# Fitting a nanobody to ThiS

An isoleucine sat on a loop of the target, just after an aspartate and a glutamate, offering a partner both a greasy side chain and a stretch of backbone. That target was the thiamine biosynthesis protein ThiS from Methylophaga, and our binder was a nanobody.

Target sequence: MASEQLQIQFNGESVAIDNNQTIAAFLQQQKMANSRFVVLLNDEIVPKSYWAERKINPGDQVNIISPISGG

Starting nanobody: QVQLQESGGGLVQAGGSLRVSCAASGRVSRIKIMAWFRQAPGKEREFLAAMDRRGTTDYGDSVRGRFTISRDYAKNSVDLQLDGLRPEDTAVYYCAAIEPARKKGGREVIEYWGQGTQVTVSS

This is the structural model for those sequences.
Amino acid sequence: MASEQLQIQFNGESVAIDNNQTIAAFLQQQKMANSRFVVLLNDEIVPKSYWAERKINPGDQVNIISPISGG
Amino acid sequence: QVQLQESGGGLVQAGGSLRVSCAASGRVSRIKIMAWFRQAPGKEREFLAAMDRRGTTDYGDSVRGRFTISRDYAKNSVDLQLDGLRPEDTAVYYCAAIEPARKKGGREVIEYWGQGTQVTVSS
């Protein structure tokens, strides 16, 4: 039985994604289109130049490193 | 627990260069990302550069082409080379170290921050 809801982990929370969604499209959907942060996909940096072509898959872990969340 | 120590800040003339360094100590084996940020008086903290364990880097738009992040294995540090400095680069420069933390349903990140090093660029 296949699930129709595609999901990833975004900053530790489950979030729905579209089929074949890129990092750039995902960030736009989350209203985070500017480039003042670092994107991690499965604990590795995805440079900004690759956001438009790098796709995310169900079950991926996406994290944002933002200066606002300082420690 | 991870401790970060920045060094290398100082006063430099516009057009000059400076290298800032970040040494990490403590339980560093889980650190996957090292990053540099800065904060000028009255402004929000700004992303400058980051590097992961594989050597992949990314840079903030305001510094791309002028700043370079690197590892110094001899000093066990992550450095930021600051070239083409301008008065608007005046800020406290902060090192950050990022480790993933496991939690139910996914992962979060834990951020460690240094105390900062002052860079002042005179005209």
């Amino acid at each position: 039985m296949a699930s129709e809801q595609l999901q990833i982990q975004f900053n530790g929370e489950s979030v729905a994604i579209d089929n074949n969604q890129t990092i750039a499209a995902f960030l736009q959907q989350q209203k985070m289109a500017n480039s003042r942060f670092v994107v991690l996909l499965n604990d590795e940096i995805v440079p900004k130049s690759y956001w438009a072509e790098r796709k995310i898959n169900p079950g991926d872990q996406v994290n944002i490193i933002s200066p606002i969340s300082g420690g | 627990q991870v401790q970060l120590q920045e060094s290398g800040g100082g006063l430099v003339q516009a057009g000059g260069s400076l290298r800032v360094s970040c040494a990490a100590s403590g339980r560093v084996s889980r650190i996957k990302i090292m990053a540099w940020f800065r904060q000028a008086p009255g402004k929000e903290r700004e992303f400058l550069a980051a590097m992961d364990r594989r050597g992949t880097t990314d840079y903030g738009d305001s510094v791309r082409g002028r700043f370079t992040i690197s590892r110094d294995y001899a000093k066990n540090s992550v450095d930021l080379q600051l070239d083409g400095l301008r008065p608007e680069d005046t800020a406290v420069y902060y090192c950050a170290a990022i480790e993933p933390a496991r939690k139910k349903g996914g992962r979060e990140v834990i951020e460690y921050w240094g105390q900062g090093t002052q860079v002042t660029v005179s005209s």

Every structure and every change in binding here was computed, not measured. Numbering ran sequentially along each chain, without an antibody scheme.

The isoleucine was the target's Ile45. At the start, the nanobody's CDR2 lay along its loop, the framework met the target's Val38 and Pro67, and CDR3 reached from Ile65 to Asp43 and Gly12. A script chose changes to the nanobody, building each candidate on the running best.

## CDR2 and the Ile45 loop

Against the target, T56S/G106Y was predicted to perform worse than the running best. In CDR2, Thr56 had rested on the target's Ile45 and Pro47, while Gly106 in CDR3 had no lasting contact. Losing threonine's methyl group or crowding a flexible loop with tyrosine might have hurt, but no reliable pose emerged to tell us.

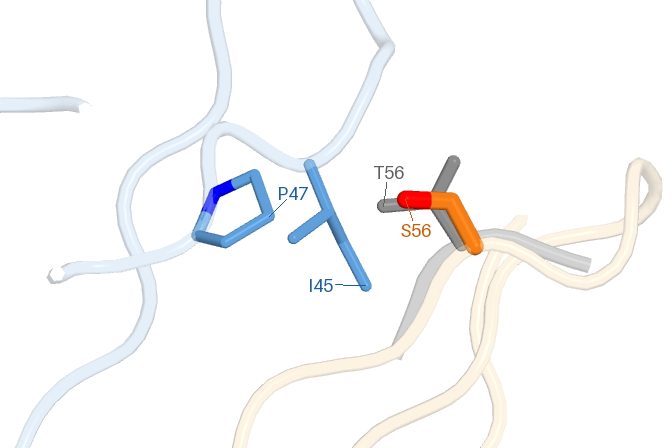
T56S beside the target's Ile45 and Pro47, with the old side chain gray, the new one orange and target residues blue. Throughout, dashed lines are the polar contacts of just the one model drawn; the text follows the consensus of the predictions, so the two can differ.

Our model estimated that D52V/E108D diminished binding. Asp52 in CDR2 had packed against the target's Ile45 and hydrogen-bonded to its backbone, which a valine side chain cannot do. Glu108 in CDR3 had only grazed the target's Asn11 and Asn63. The lost bond was a plausible cause, though the candidate could not be placed with confidence.

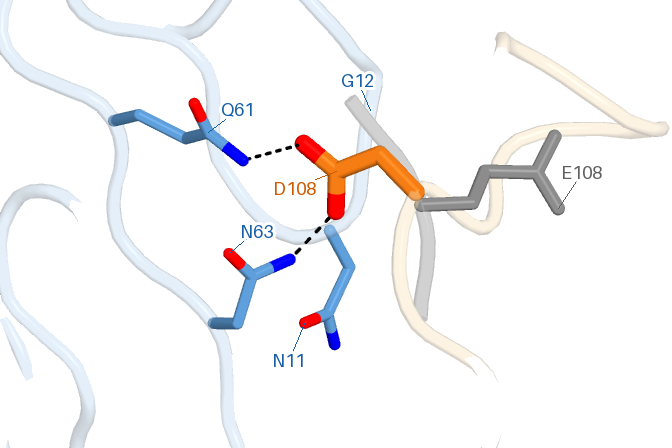
E108D near the target's Asn11, Gly12, Gln61 and Asn63.

Versus the running best, G105R was predicted to be about an equally good binder. Neither glycine nor arginine held a steady contact from this CDR3 position, so the added charge apparently found no partner.

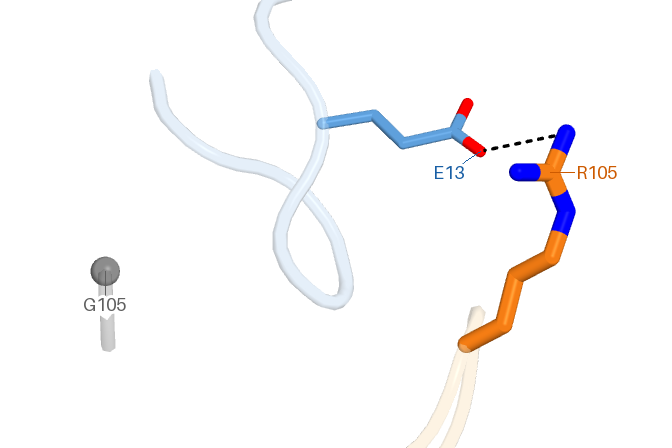
G105R near the target's Glu13, with the old binder laid onto the new pose.

D52M/T56L performed worse than the running best in the prediction. Both changes put larger, greasy side chains against the target's Ile45, but methionine could not replace Asp52's backbone bond, and leucine may have been too bulky for Thr56's place by the target's Pro47. With the pose uncertain, these remained guesses.

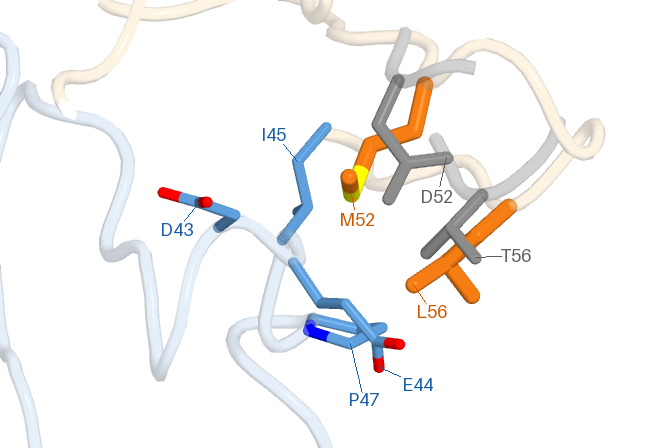
D52M/T56L beside the target's Asp43, Glu44, Ile45 and Pro47.

## The surface around Leu40 and Ile65

Our model estimated that P100M left binding about unchanged. Pro100 in CDR3 had leaned on the target's Asp43, and the longer methionine reached Leu40 and Asn63 as well. The wider contact brought no clear gain, so proline stayed.

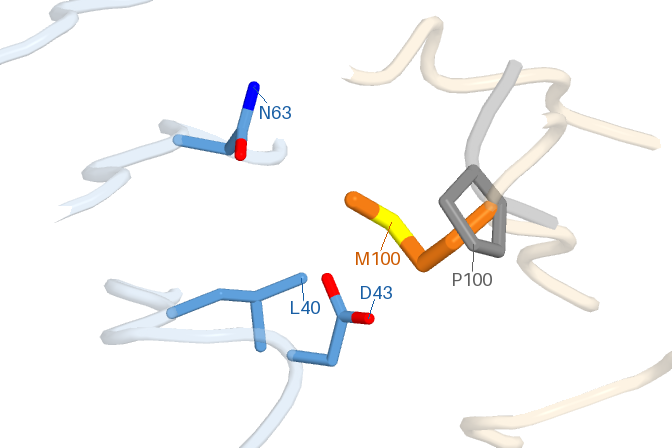
P100M among the target's Leu40, Asp43 and Asn63.

R54Q/P100I was expected to bind about as well as the running best. In CDR2, glutamine gave up Arg54's salt bridge and merely brushed the target's Glu44, while Ile100 lightly touched the target's Leu40 and Asp43. The nanobody's Arg107 gained a hydrogen bond to the target's Gln61. Either the salt bridge mattered little or its loss was offset.

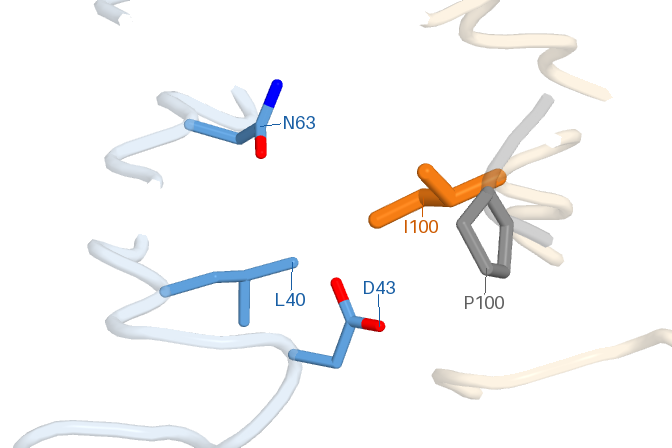
P100I near the target's Leu40, Asp43 and Asn63.

Against the target, D52P/D58E was modelled as worse than the running best. Asp52 had bonded to the backbone of the target's Ile45, and Asp58, also in CDR2, to that of Lys48 while resting on Pro47. Proline removed a bonding side chain and glutamate lengthened the other, which may have unseated the loop. No trustworthy pose was found.

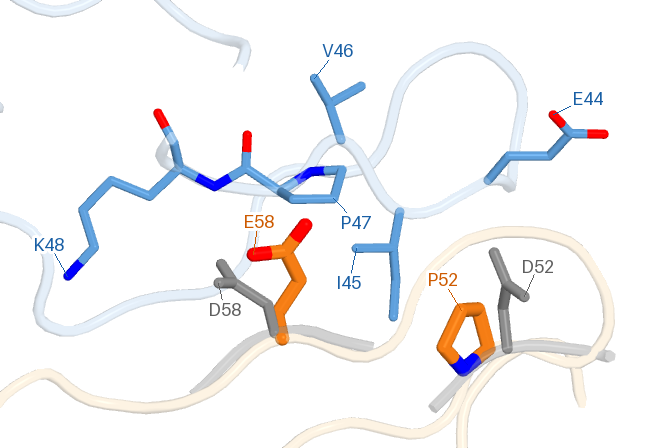
D52P/D58E along the target's Glu44 to Lys48, with the variant laid onto the earlier design's pose.

Our model estimated that E111Y boosted binding. Glu111 in CDR3 had only skimmed the target's Ile65 and Ser66. Tyrosine packed against Ile65, Ser69 and Gly70 and hydrogen-bonded to the backbone of Ser66. A broad ring with a polar tip seemed to suit this uncharged surface better than a carboxylate, and the candidate became the running best.

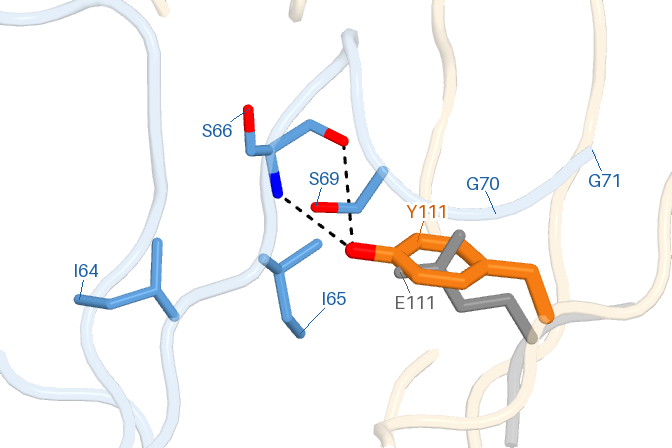
E111Y beside the target's Ile65, Ser66, Ser69 and Gly70.

Versus the running best, I33W was predicted to bind about equally well. Ile33 in CDR1 had covered the target's Leu40, Ile45 and Ile65. Tryptophan traded Ile45 for Asp43, bonding to its backbone. Among other gains, the nanobody's Lys32 formed a salt bridge with that aspartate. The exchange appeared to balance out, and isoleucine remained.

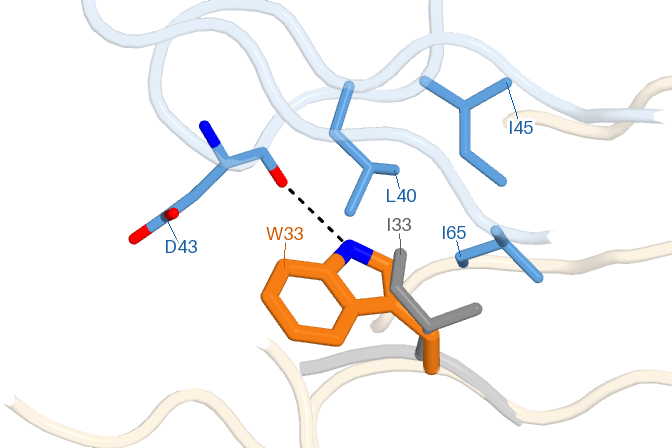
I33W among the target's Leu40, Asp43, Ile45 and Ile65.

## CDR3 and its neighbours, Asp43 and Gln61

G105D performed on par with the running best in the model. Like the glycine it replaced, aspartate made no steady contact, which probably explained why its charge mattered so little.

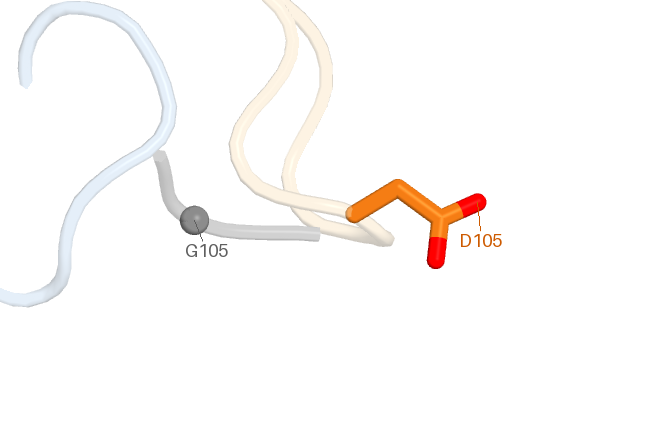
G105D, with the old binder laid onto the new pose and no target residue close enough to draw.

Our model estimated that P100M/R107K strengthened binding. Met100 lay on the target's Leu40 and Asn63, where proline had met Leu40 and Asp43. Arg107, by now only grazing the target's Asn11 and Gly12, gave way to a lysine that formed a salt bridge with Asp43, packed against Gln61 and made backbone hydrogen bonds with Gln61 and Asn63. P100M alone had been neutral on an earlier design, which pointed toward lysine, although the two might have cooperated. Both were carried forward.

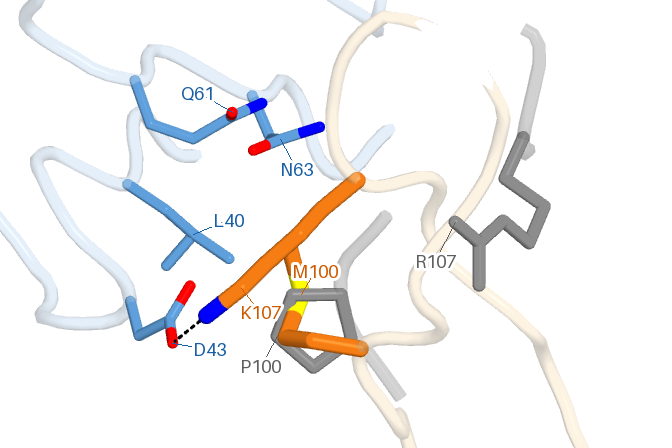
P100M/R107K among the target's Leu40, Asp43, Gln61 and Asn63, with the old binder laid onto the new pose.

Versus the running best, D52V/K107N was predicted to be a far weaker binder. Valine could not make Asp52's bond to the target's Ile45, and the short, neutral asparagine could not form Lys107's salt bridge with the target's Asp43. The model found no dependable pose, and either loss could have contributed.

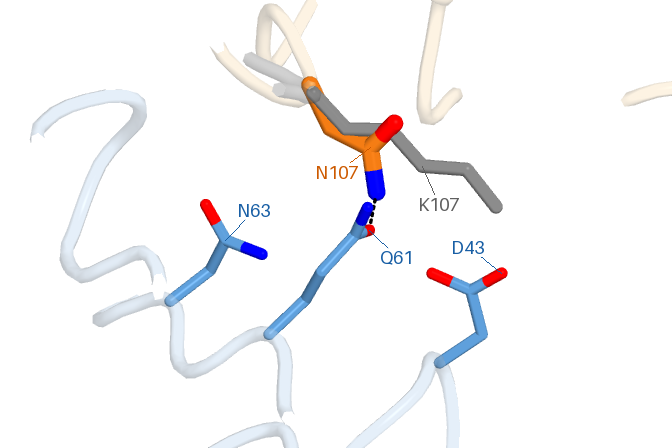
K107N near the target's Asp43, Gln61 and Asn63.

Against the target, D52N/T57R performed far worse in the prediction. Asn52 still packed on the target's Ile45 but lost the backbone bond, and Asp58 stopped packing on the target's Lys48. Position 57 in CDR2 touched only lightly as either residue. Since asparagine nearly matches aspartate in shape, this suggested that the carboxylate mattered, though added positive charge near Lys48 could also have hurt.

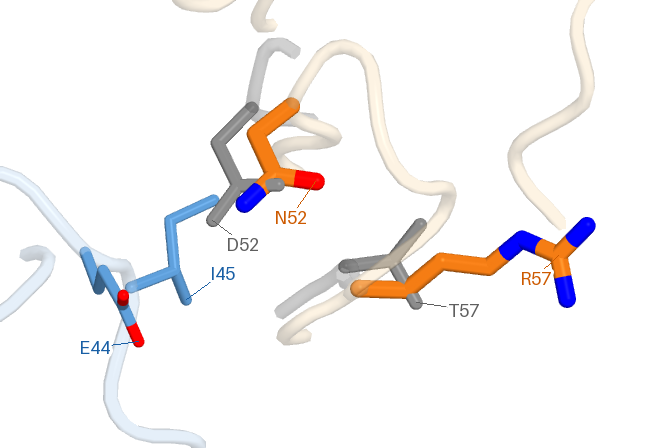
D52N/T57R near the target's Glu44 and Ile45.

Our model estimated that E108I improved binding, and it joined the running best. Glutamate had brushed the target's Asn63, and isoleucine brushed Asn11 and Gly12 too. Such light contacts hardly explained the gain. Removing a negative charge near an acidic surface, or stiffening CDR3, might have helped.

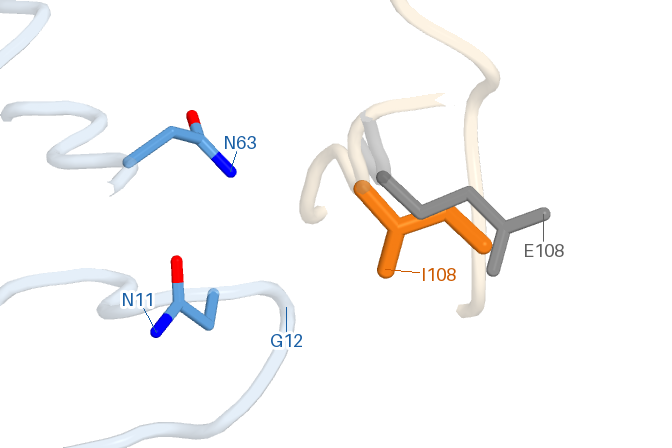
E108I near the target's Asn11, Gly12 and Asn63.

Versus this running best, G105R was again expected to be about an equal binder. Gly105 now had a backbone hydrogen bond with the target's Gln61, which arginine exchanged for glancing contacts with Gln9, Ser14 and Gln61. The trade seemed even, and glycine stayed.

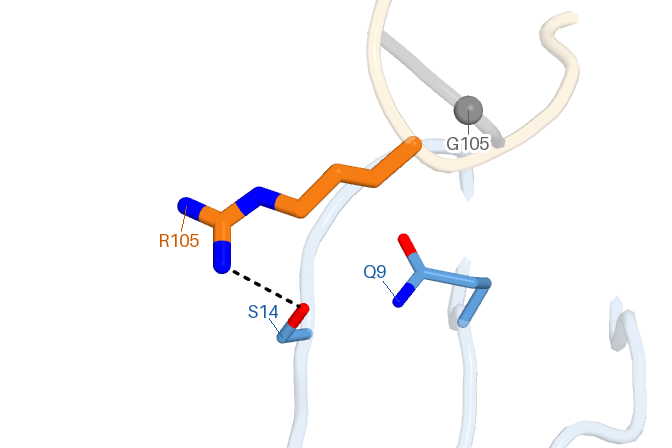
G105R near the target's Gln9 and Ser14.

A50D/K107I was predicted to perform far worse than the running best. Ala50 in CDR2 had sat lightly against the target's Val38 and Ile45, probably a poor place to bury a charge. Isoleucine removed the charge that paired Lys107 with the target's Asp43. The pose was unresolved, and the two effects could not be separated.

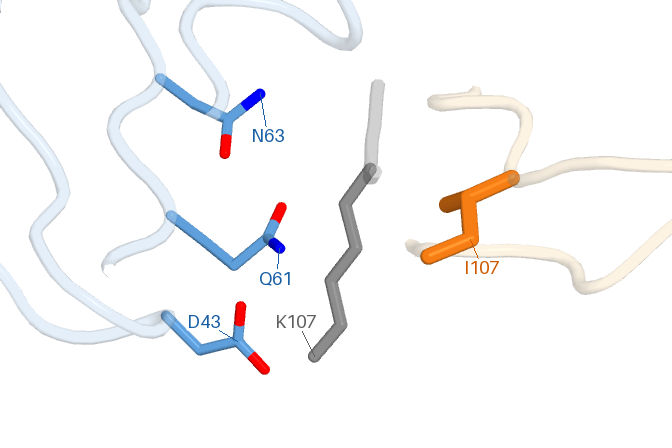
K107I near the target's Asp43, Gln61 and Asn63, with the variant laid onto the earlier design's pose.

Our model estimated that I33V/G55E boosted binding, and both changes were kept. The smaller Val33 covered the target's Leu40, Ile45 and Ile65 just as isoleucine had, and position 55 in CDR2 had no steady contact before or after. The contacts did not explain the gain, and neither change was tested alone.

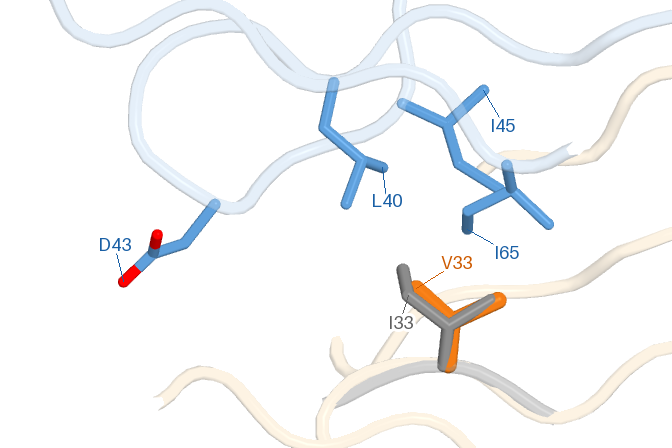
I33V among the target's Leu40, Asp43, Ile45 and Ile65.

## The whole interface

The best design overall carried I33V/G55E/P100M/R107K/E108I/E111Y. It was predicted to bind far better than the start, with a confidently modelled interface.

Final nanobody: QVQLQESGGGLVQAGGSLRVSCAASGRVSRIKVMAWFRQAPGKEREFLAAMDRRETTDYGDSVRGRFTISRDYAKNSVDLQLDGLRPEDTAVYYCAAIEMARKKGGKIVIYYWGQGTQVTVSS

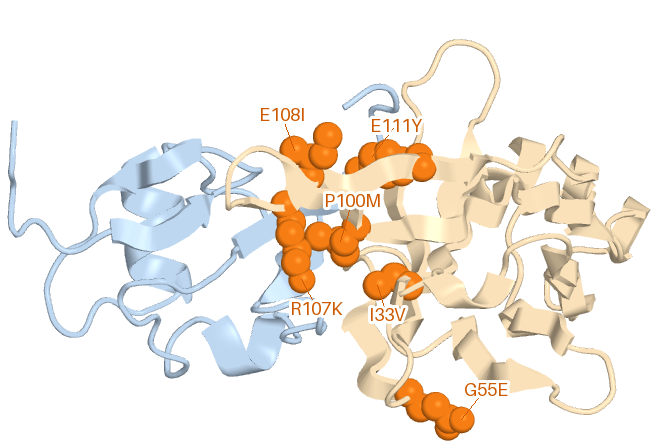
The final complex, with the target pale blue, the binder pale orange and side chains that differ from the start as orange spheres.

So what did this target want? The predictions favored nonpolar cover for its Leu40, Ile45 and Ile65, supplied by the nanobody's Val33, Ile98 and Met100. The framework's Phe47 covered the target's Val38, and Phe37 and Arg45 its Pro67. Around that core, they favored aspartates at binder positions 52 and 58 bonding to the backbone of the target's Ile45 and Lys48, with Thr56 packed between them. In CDR3, they favored lysine at 107 for the target's Asp43, tyrosine at 111 for the backbone of its Ser66, and isoleucine over glutamate at 108.

The predictions argued against replacing the nanobody's Asp52, Thr56 or Lys107, or putting a charge at position 50, although each warning came from paired changes. Charge at position 105 offered no clear benefit, and neither did extra bulk at 33.